Q: The target is a C-type lectin domain-containing protein from Euacanthomorphacea, with this sequence: MLFTILFKCLLSCKINHLHCCVLSGQDKEAINTKRNSCPEFWYSFNGRCYKYIATKMTWADAELYCRSVDSNLVSIHSLEEHNFVNAMIKSYDPTQAFTWIGLSDLHKEGSWMWSDGSKMDFLLWDEGQPDNAGENENCGHTNMYTHYKWNDYVCSLTFSFVCKKHCAC

The starting design is a 68-residue minibinder: GITEEQLERIIRRFIKRYAAAYPRASPAERRRREAILQRFIDLYFSLRRNGQLSPAEEEELRELIRQA

Structure prediction before any mutation:
Amino acid sequence: MLFTILFKCLLSCKINHLHCCVLSGQDKEAINTKRNSCPEFWYSFNGRCYKYIATKMTWADAELYCRSVDSNLVSIHSLEEHNFVNAMIKSYDPTQAFTWIGLSDLHKEGSWMWSDGSKMDFLLWDEGQPDNAGENENCGHTNMYTHYKWNDYVCSLTFSFVCKKHCAC
Amino acid sequence: GITEEQLERIIRRFIKRYAAAYPRASPAERRRREAILQRFIDLYFSLRRNGQLSPAEEEELRELIRQA
């Protein structure tokens, strides 16, 4: 069990060149101590590391920034992950301004994907969204006004954003 | 002064008009409208942060509405 956990973590780190936990989540107290070794200002949730970036960038520039630090714009796969990301944003910005996440249909209109390539297995679009009211709303953000759900928007607008590392711990 | 609800309605109306015009707009007109939209959104969250717009921000909002 411990050898299998270490092997999986080392293999993931080697392939992705990420700073990963040494152990997976079966030894939660010991792993919790090592999970707190996410890079400075990255926050741990469910074996992943997340960082809020207050600098406003276009969706494309935000994705490039996340990639430069071995991450992608955040993908969201559960209500619990969504709530964690929202709480992190709120801790930095109480107004919960619009914040880029990894949603895009730039590759094919109407076909939404996460920029990190993970499966679209959870949906939290705000009411009536995505409406794709023109050819120009191809990127997704969270914190739609008062519902704090997802909305499609103009990719050239500049917002703060959240990066998520691929390191599985 | 303007409320968050009133400014949200202005923004939503602007987005609808821009989406309708987008396919026929020049690259320069697209950049101009997107700059206006960015400023509207920034004012919305300044209003939420501060409870009111400053006099300078109110003047900017009036000018943005005229340009839109």
């Amino acid at each position: 069990m411990l050898f299998t956990i270490l092997f999986k973590c080392l293999l993931s780190c080697k392939i992705n060149h990420l700073h990963c936990c040494v152990l997976s989540g079966q030894d939660k107290e010991a792993i919790n101590t090592k999970r707190n070794s996410c890079p400075e200002f990255w926050y741990s949730f469910n074996g992943r590391c997340y960082k809020y970036i207050a600098t406003k960038m276009t969706w494309a520039d935000a994705e490039l920034y996340c990639r430069s630090v071995d991450s992608n714009l955040v993908s969201i796969h559960s209500l619990e992950e969504h709530n964690f990301v929202n709480a992190m944003i709120k801790s930095y910005d109480p107004t919960q301004a619009f914040t880029w996440i990894g949603l895009s249909d730039l590759h094919k209109e109407g076909s939404w994907m996460w920029s990190d390539g993970s499966k679209m297995d959870f949906l939290l679009w705000d009411e009536g969204q995505p409406d794709n009211a023109g050819e120009n709303e191809n990127c997704g953000h969270t914190n739609m006004y008062t519902h704090y759900k997802w909305n499609d928007y103009v990719c050239s607008l500049t917002f703060s954003f959240v990066c998520k590392k691929h390191c599985a711990c | 002064g303007i409320t968050e609800e009133q400014l949200e309605r202005i923004i939503r109306r602007f987005i609808k008009r821009y989406a309708a015009a987008y396919p026929r707009a020049s690259p320069a007109e697209r950049r101009r409208r997107e700059a206006i939209l960015q400023r509207f959104i920034d004012l919305y969250f300044s209003l939420r942060r501060n409870g009111q717009l400053s006099p300078a921000e109110e003047e900017e909002l009036r000018e943005l509405i005229r340009q839109a």

A: Every structure and binding effect discussed here is computed, not measured.

Q: Can the F45N variant out-bind the starting design?

A: No, it is predicted to fall far short. The binder's F45, on helix 2, rests against the target's A97 and F98. Asparagine is smaller and polar, and with it the binder has no reliable placement on the target. The likely cost is the loss of a nonpolar ring covering a nonpolar patch.

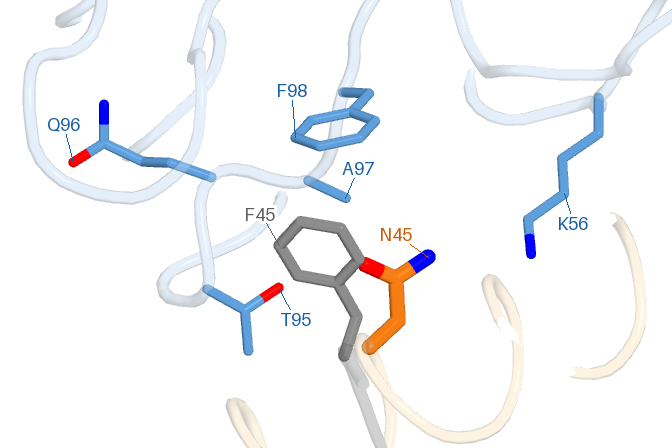
F45N is overlaid on the earlier pose near target K56, T95, Q96, A97 and F98, with the old side chain gray, the new one orange and target residues blue. Throughout, dashed lines are the polar contacts of just the one model drawn; the text goes by what most predictions agree on, which may be fewer bonds.

Q: Does F45H reduce the binder's affinity for the target?

A: Yes, predicted affinity decreases. Histidine keeps a flat ring, but a smaller, more polar one, and the binding arrangement becomes uncertain. A ring alone seems insufficient for the target's A97 and F98.

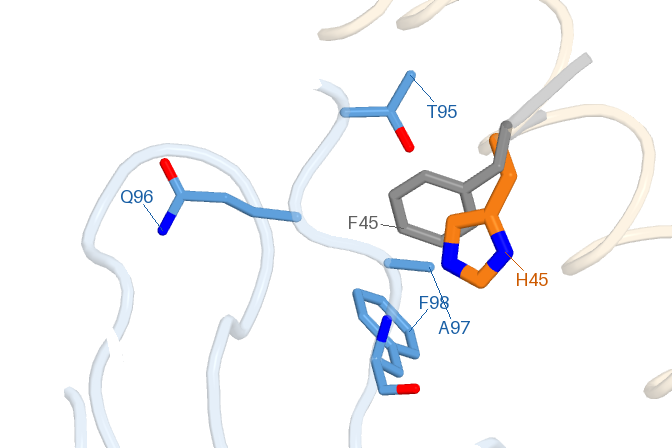
F45H is shown beside target T95, Q96, A97 and F98.

Q: What happens to affinity when L7M is introduced into the binder?

A: Predicted affinity rises, making this the best design so far, and L7M is carried forward. The replacement puts a more flexible nonpolar side chain on helix 1. Neither leucine nor methionine makes steady contact with the target here, so the contacts do not explain the gain.

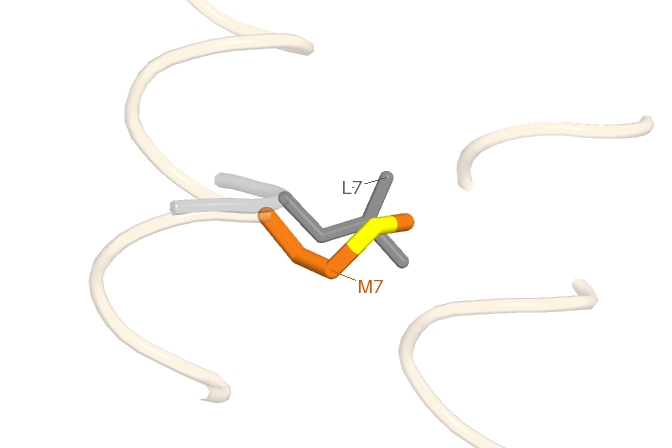
L7M is shown with no target residue near enough to draw.

Q: Is R49N likely to hurt the interaction?

A: Yes, it is expected to hurt badly. The binder's R49, on helix 2, lies against the target's T95, whereas the asparagine variant cannot be placed with confidence. Asparagine may be too short to supply the packing that arginine's long side chain offers.

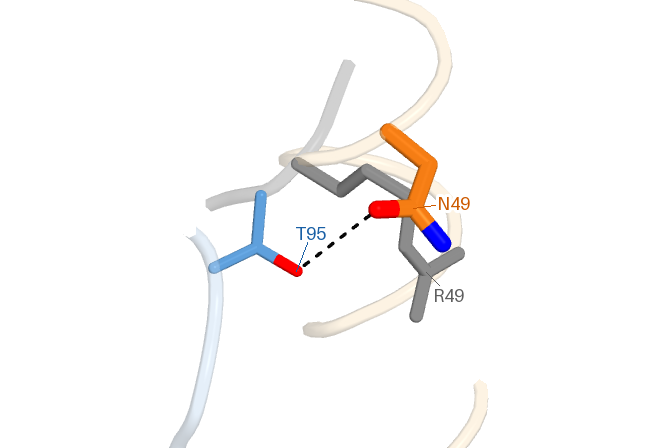
R49N is shown next to target T95.

Q: Can the E34Y variant out-bind the best design so far?

A: No, its computed binding is far weaker. The binder's E34, on helix 2, touches the target's V154 and hydrogen-bonds to S156. No dependable complex emerges with tyrosine, whose bulky, uncharged ring may be a poor substitute for a carboxylate beside this loop.

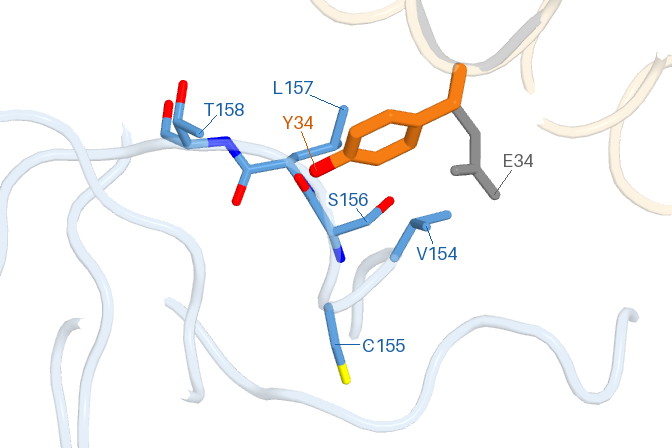
E34Y is overlaid on the earlier pose beside target V154, C155, S156, L157 and T158.

Q: Does F45Q reduce affinity?

A: Yes, modelled affinity drops sharply, and it becomes unclear how the binder sits. Glutamine reaches farther than asparagine but ends in the same polar amide. Extra length apparently cannot replace phenylalanine's nonpolar face against the target's A97 and F98.

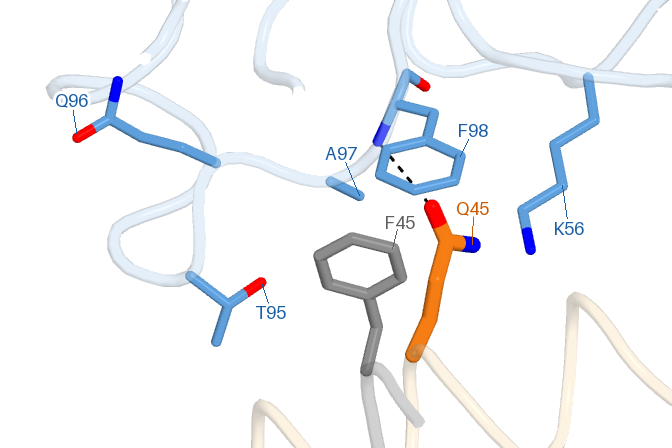
F45Q is shown with target K56, T95, Q96, A97 and F98.

Q: What happens to affinity with F45W?

A: It is predicted to fall steeply. Tryptophan is aromatic and largely nonpolar, yet this variant has no well-defined position on the target. Its double ring may be too large for the space phenylalanine occupies beside the target's A97 and F98.

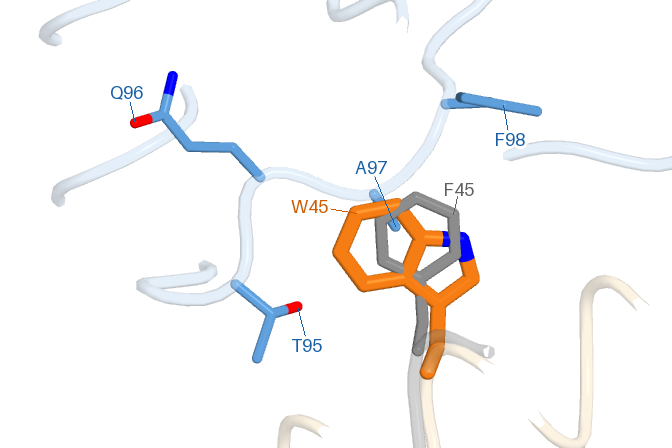
F45W is shown near target T95, Q96, A97 and F98.

Q: Is F45M likely to weaken the interaction?

A: Yes, the prediction is a large loss. Methionine keeps the nonpolar character, but the bound arrangement is again in doubt. Together, the replacements here suggest that the target's A97 and F98 favor phenylalanine's particular combination of size, flatness and low polarity.

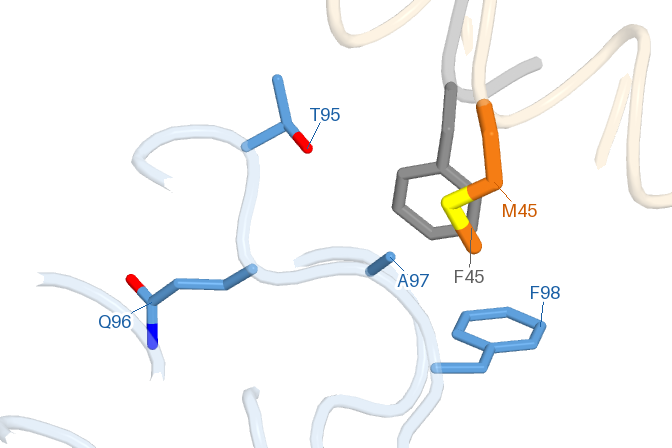
F45M is shown alongside target T95, Q96, A97 and F98.

Q: Can the R48L variant bind more tightly than the best design so far?

A: No, it is predicted to fall well short. The binder's R48, on helix 2, leans on the target's T95 and hydrogen-bonds to the backbone of both T95 and Y145. Leucine's side chain cannot donate hydrogen bonds, and losing this bridge between two target loops may be why no convincing pose appears.

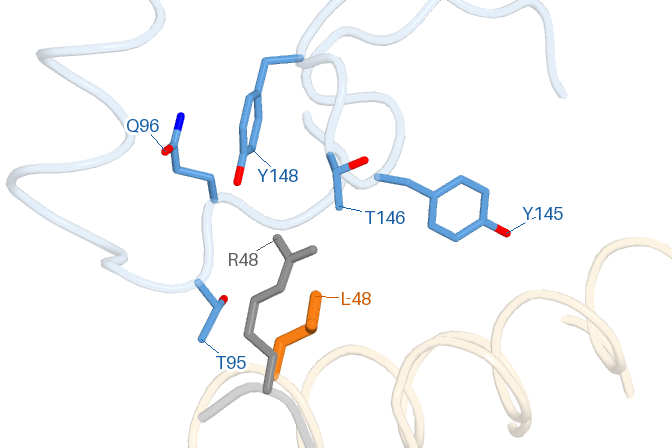
R48L is overlaid on the earlier pose among target T95, Q96, Y145, T146 and Y148.

Q: Does E34K lower the binder's affinity?

A: Yes, computed affinity decreases greatly. Lysine reverses the charge at the position facing the target's V154 and S156, and the binder's placement becomes unreliable. The site may prefer a negative group, or one able to accept a hydrogen bond, and lysine's side chain offers neither.

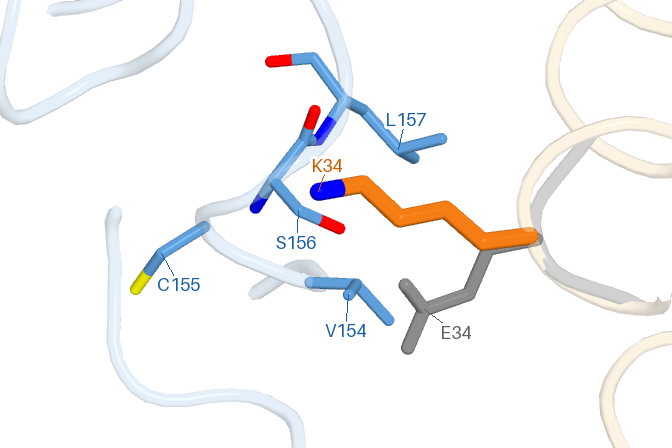
E34K is overlaid on the earlier pose near target V154, C155, S156 and L157.

Q: What happens to affinity when R48K is introduced?

A: Predicted affinity falls sharply. Lysine preserves the positive charge but yields no trustworthy complex. Arginine's longer reach and broad guanidinium group probably let it engage the target's backbone at T95 and Y145 together, which a single amine would struggle to do.

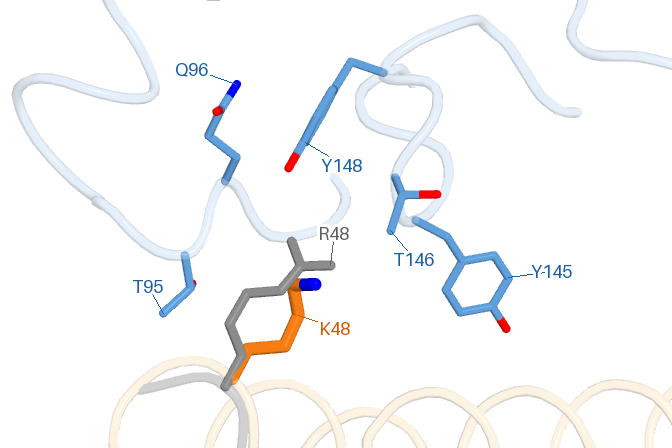
R48K is overlaid on the earlier pose with target T95, Q96, Y145, T146 and Y148.

Q: Is E8M likely to hurt binding?

A: Yes, it is expected to hurt a great deal. The binder's E8, on helix 1, sits against the target's Y145, while the methionine variant's position is unresolved. Methionine could in principle also lie against a ring, so that contact alone does not explain the loss.

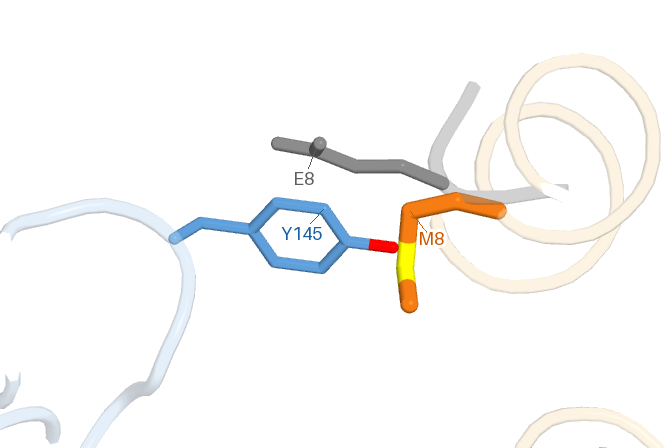
E8M is shown beside target Y145.

Q: Can the E34Q variant out-bind the best design so far?

A: No, its predicted binding is far weaker. Glutamine retains both the packing against the target's V154 and the hydrogen bond to S156, so the contacts leave the result unexplained. Tyrosine, lysine and glutamine all remove the negative charge, which suggests that it matters, although E34 shows no salt bridge to the target.

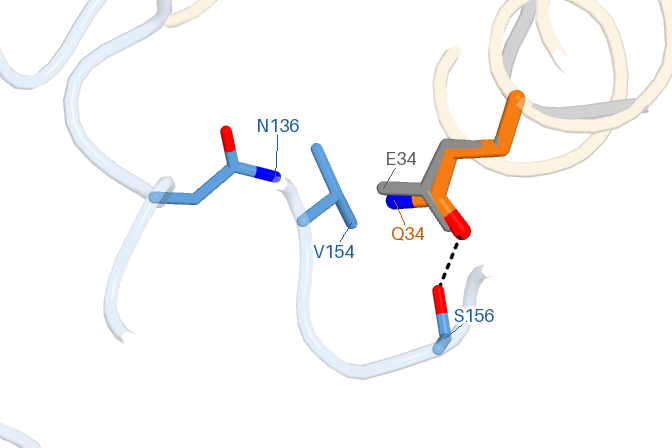
E34Q is shown with target N136, V154 and S156.

Q: Does Y44I reduce affinity for the target?

A: Yes, modelled affinity decreases steeply. The binder's Y44, on helix 2, meets the target's Y145. Isoleucine still touches that residue, but the binder shifts and its R12 loses contact with Y145. The broad tyrosine ring may help hold an orientation that a shorter, branched side chain cannot.

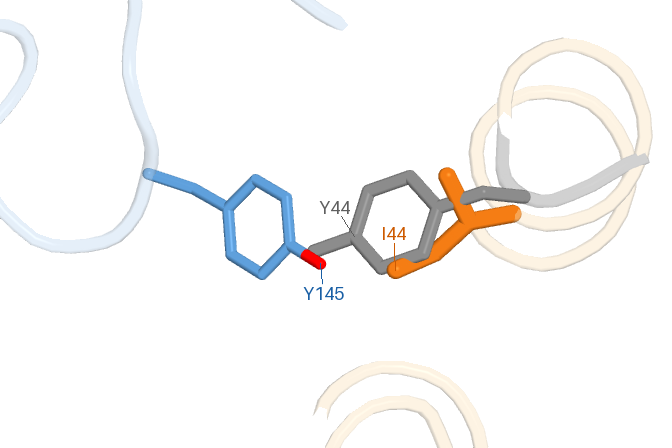
Y44I is shown next to target Y145.

Q: What happens to affinity when I15E is introduced?

A: Predicted affinity rises greatly, so I15E joins L7M in the best design so far. The binder's I15, on helix 1, rests against the target's Y153. Glutamate keeps that packing and adds a hydrogen bond to the same residue. It plausibly suits both parts of tyrosine, with its carbon chain meeting the ring and its carboxylate accepting a bond from the hydroxyl.

Elsewhere, binder Y22 gains contact with target E135 and binder L37 with target Y153, while binder I41 loses touch with target F159. The new hydrogen bond may therefore be only part of the benefit.

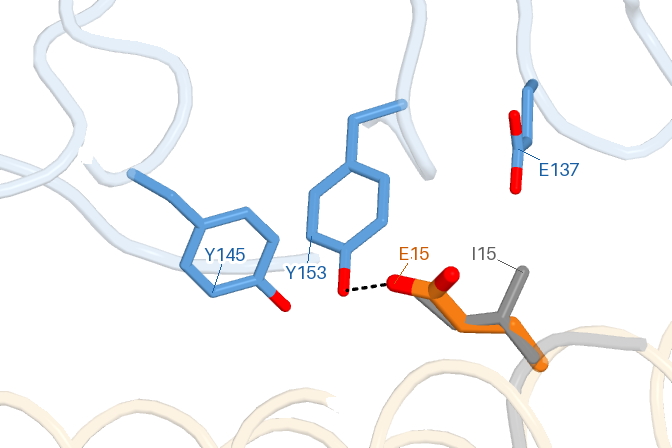
I15E is shown among target E137, Y145 and Y153.

Q: Is A19R likely to hurt the interaction?

A: No, predicted binding stays about the same, and the replacement is not kept. The binder's A19, on helix 1, touches the target's A133. Arginine instead forms salt bridges with target D131 and E137, and binder I41 regains contact with target F159. The cost of stripping water from charged groups and fixing a flexible side chain may cancel those gains.

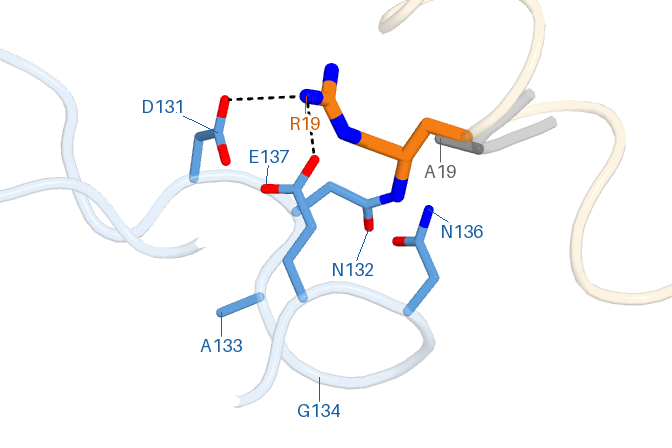
A19R is shown near target D131, N132, A133, G134, N136 and E137.

Q: Which design comes out best overall?

A: It is L7M+I15E, predicted to bind far better than the starting design, with a confidently modelled interface. Its sequence is: GITEEQMERIIRRFEKRYAAAYPRASPAERRRREAILQRFIDLYFSLRRNGQLSPAEEEELRELIRQA

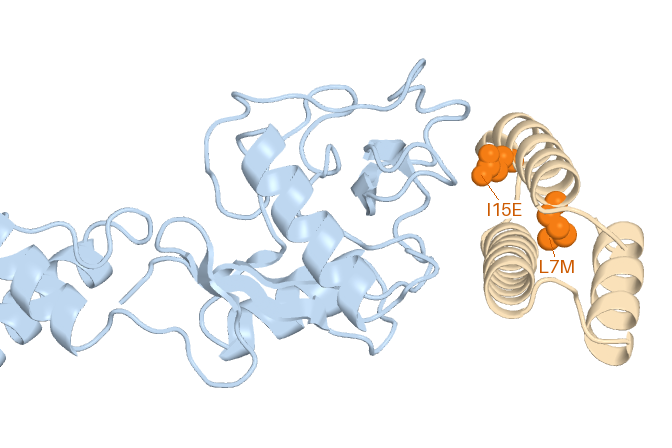
The whole final complex shows the target in pale blue and the binder in pale orange, with the L7M+I15E side chains as orange spheres.

Q: What does this target want from a binder?

A: On binder helix 1, the predictions favor glutamate at 15, to both pack against and hydrogen-bond to target Y153, and glutamate over methionine at 8, beside target Y145. They also prefer methionine at 7, for no reason evident in the contacts.

On binder helix 2, they favor negatively charged E34 by target V154 and S156, aromatic Y44 against target Y145, and the flat, nonpolar F45 against target A97 and F98. Arginine is preferred at 48, to bridge the target's backbone at T95 and Y145, and at 49, to reach T95.

The modelled interface also includes binder Q38 hydrogen-bonding to target T158, binder D42 pairing with target K56, and packing by binder R12, Y22, L37 and I41, though no variant tests these positions.

The predictions argue against polar, larger or more flexible side chains at 45, shorter ones at 44, 48 or 49, and losing the negative charge at 34. Even conservative replacements such as E34Q and R48K carry large predicted penalties, while extra salt bridges from position 19 bring no clear predicted gain.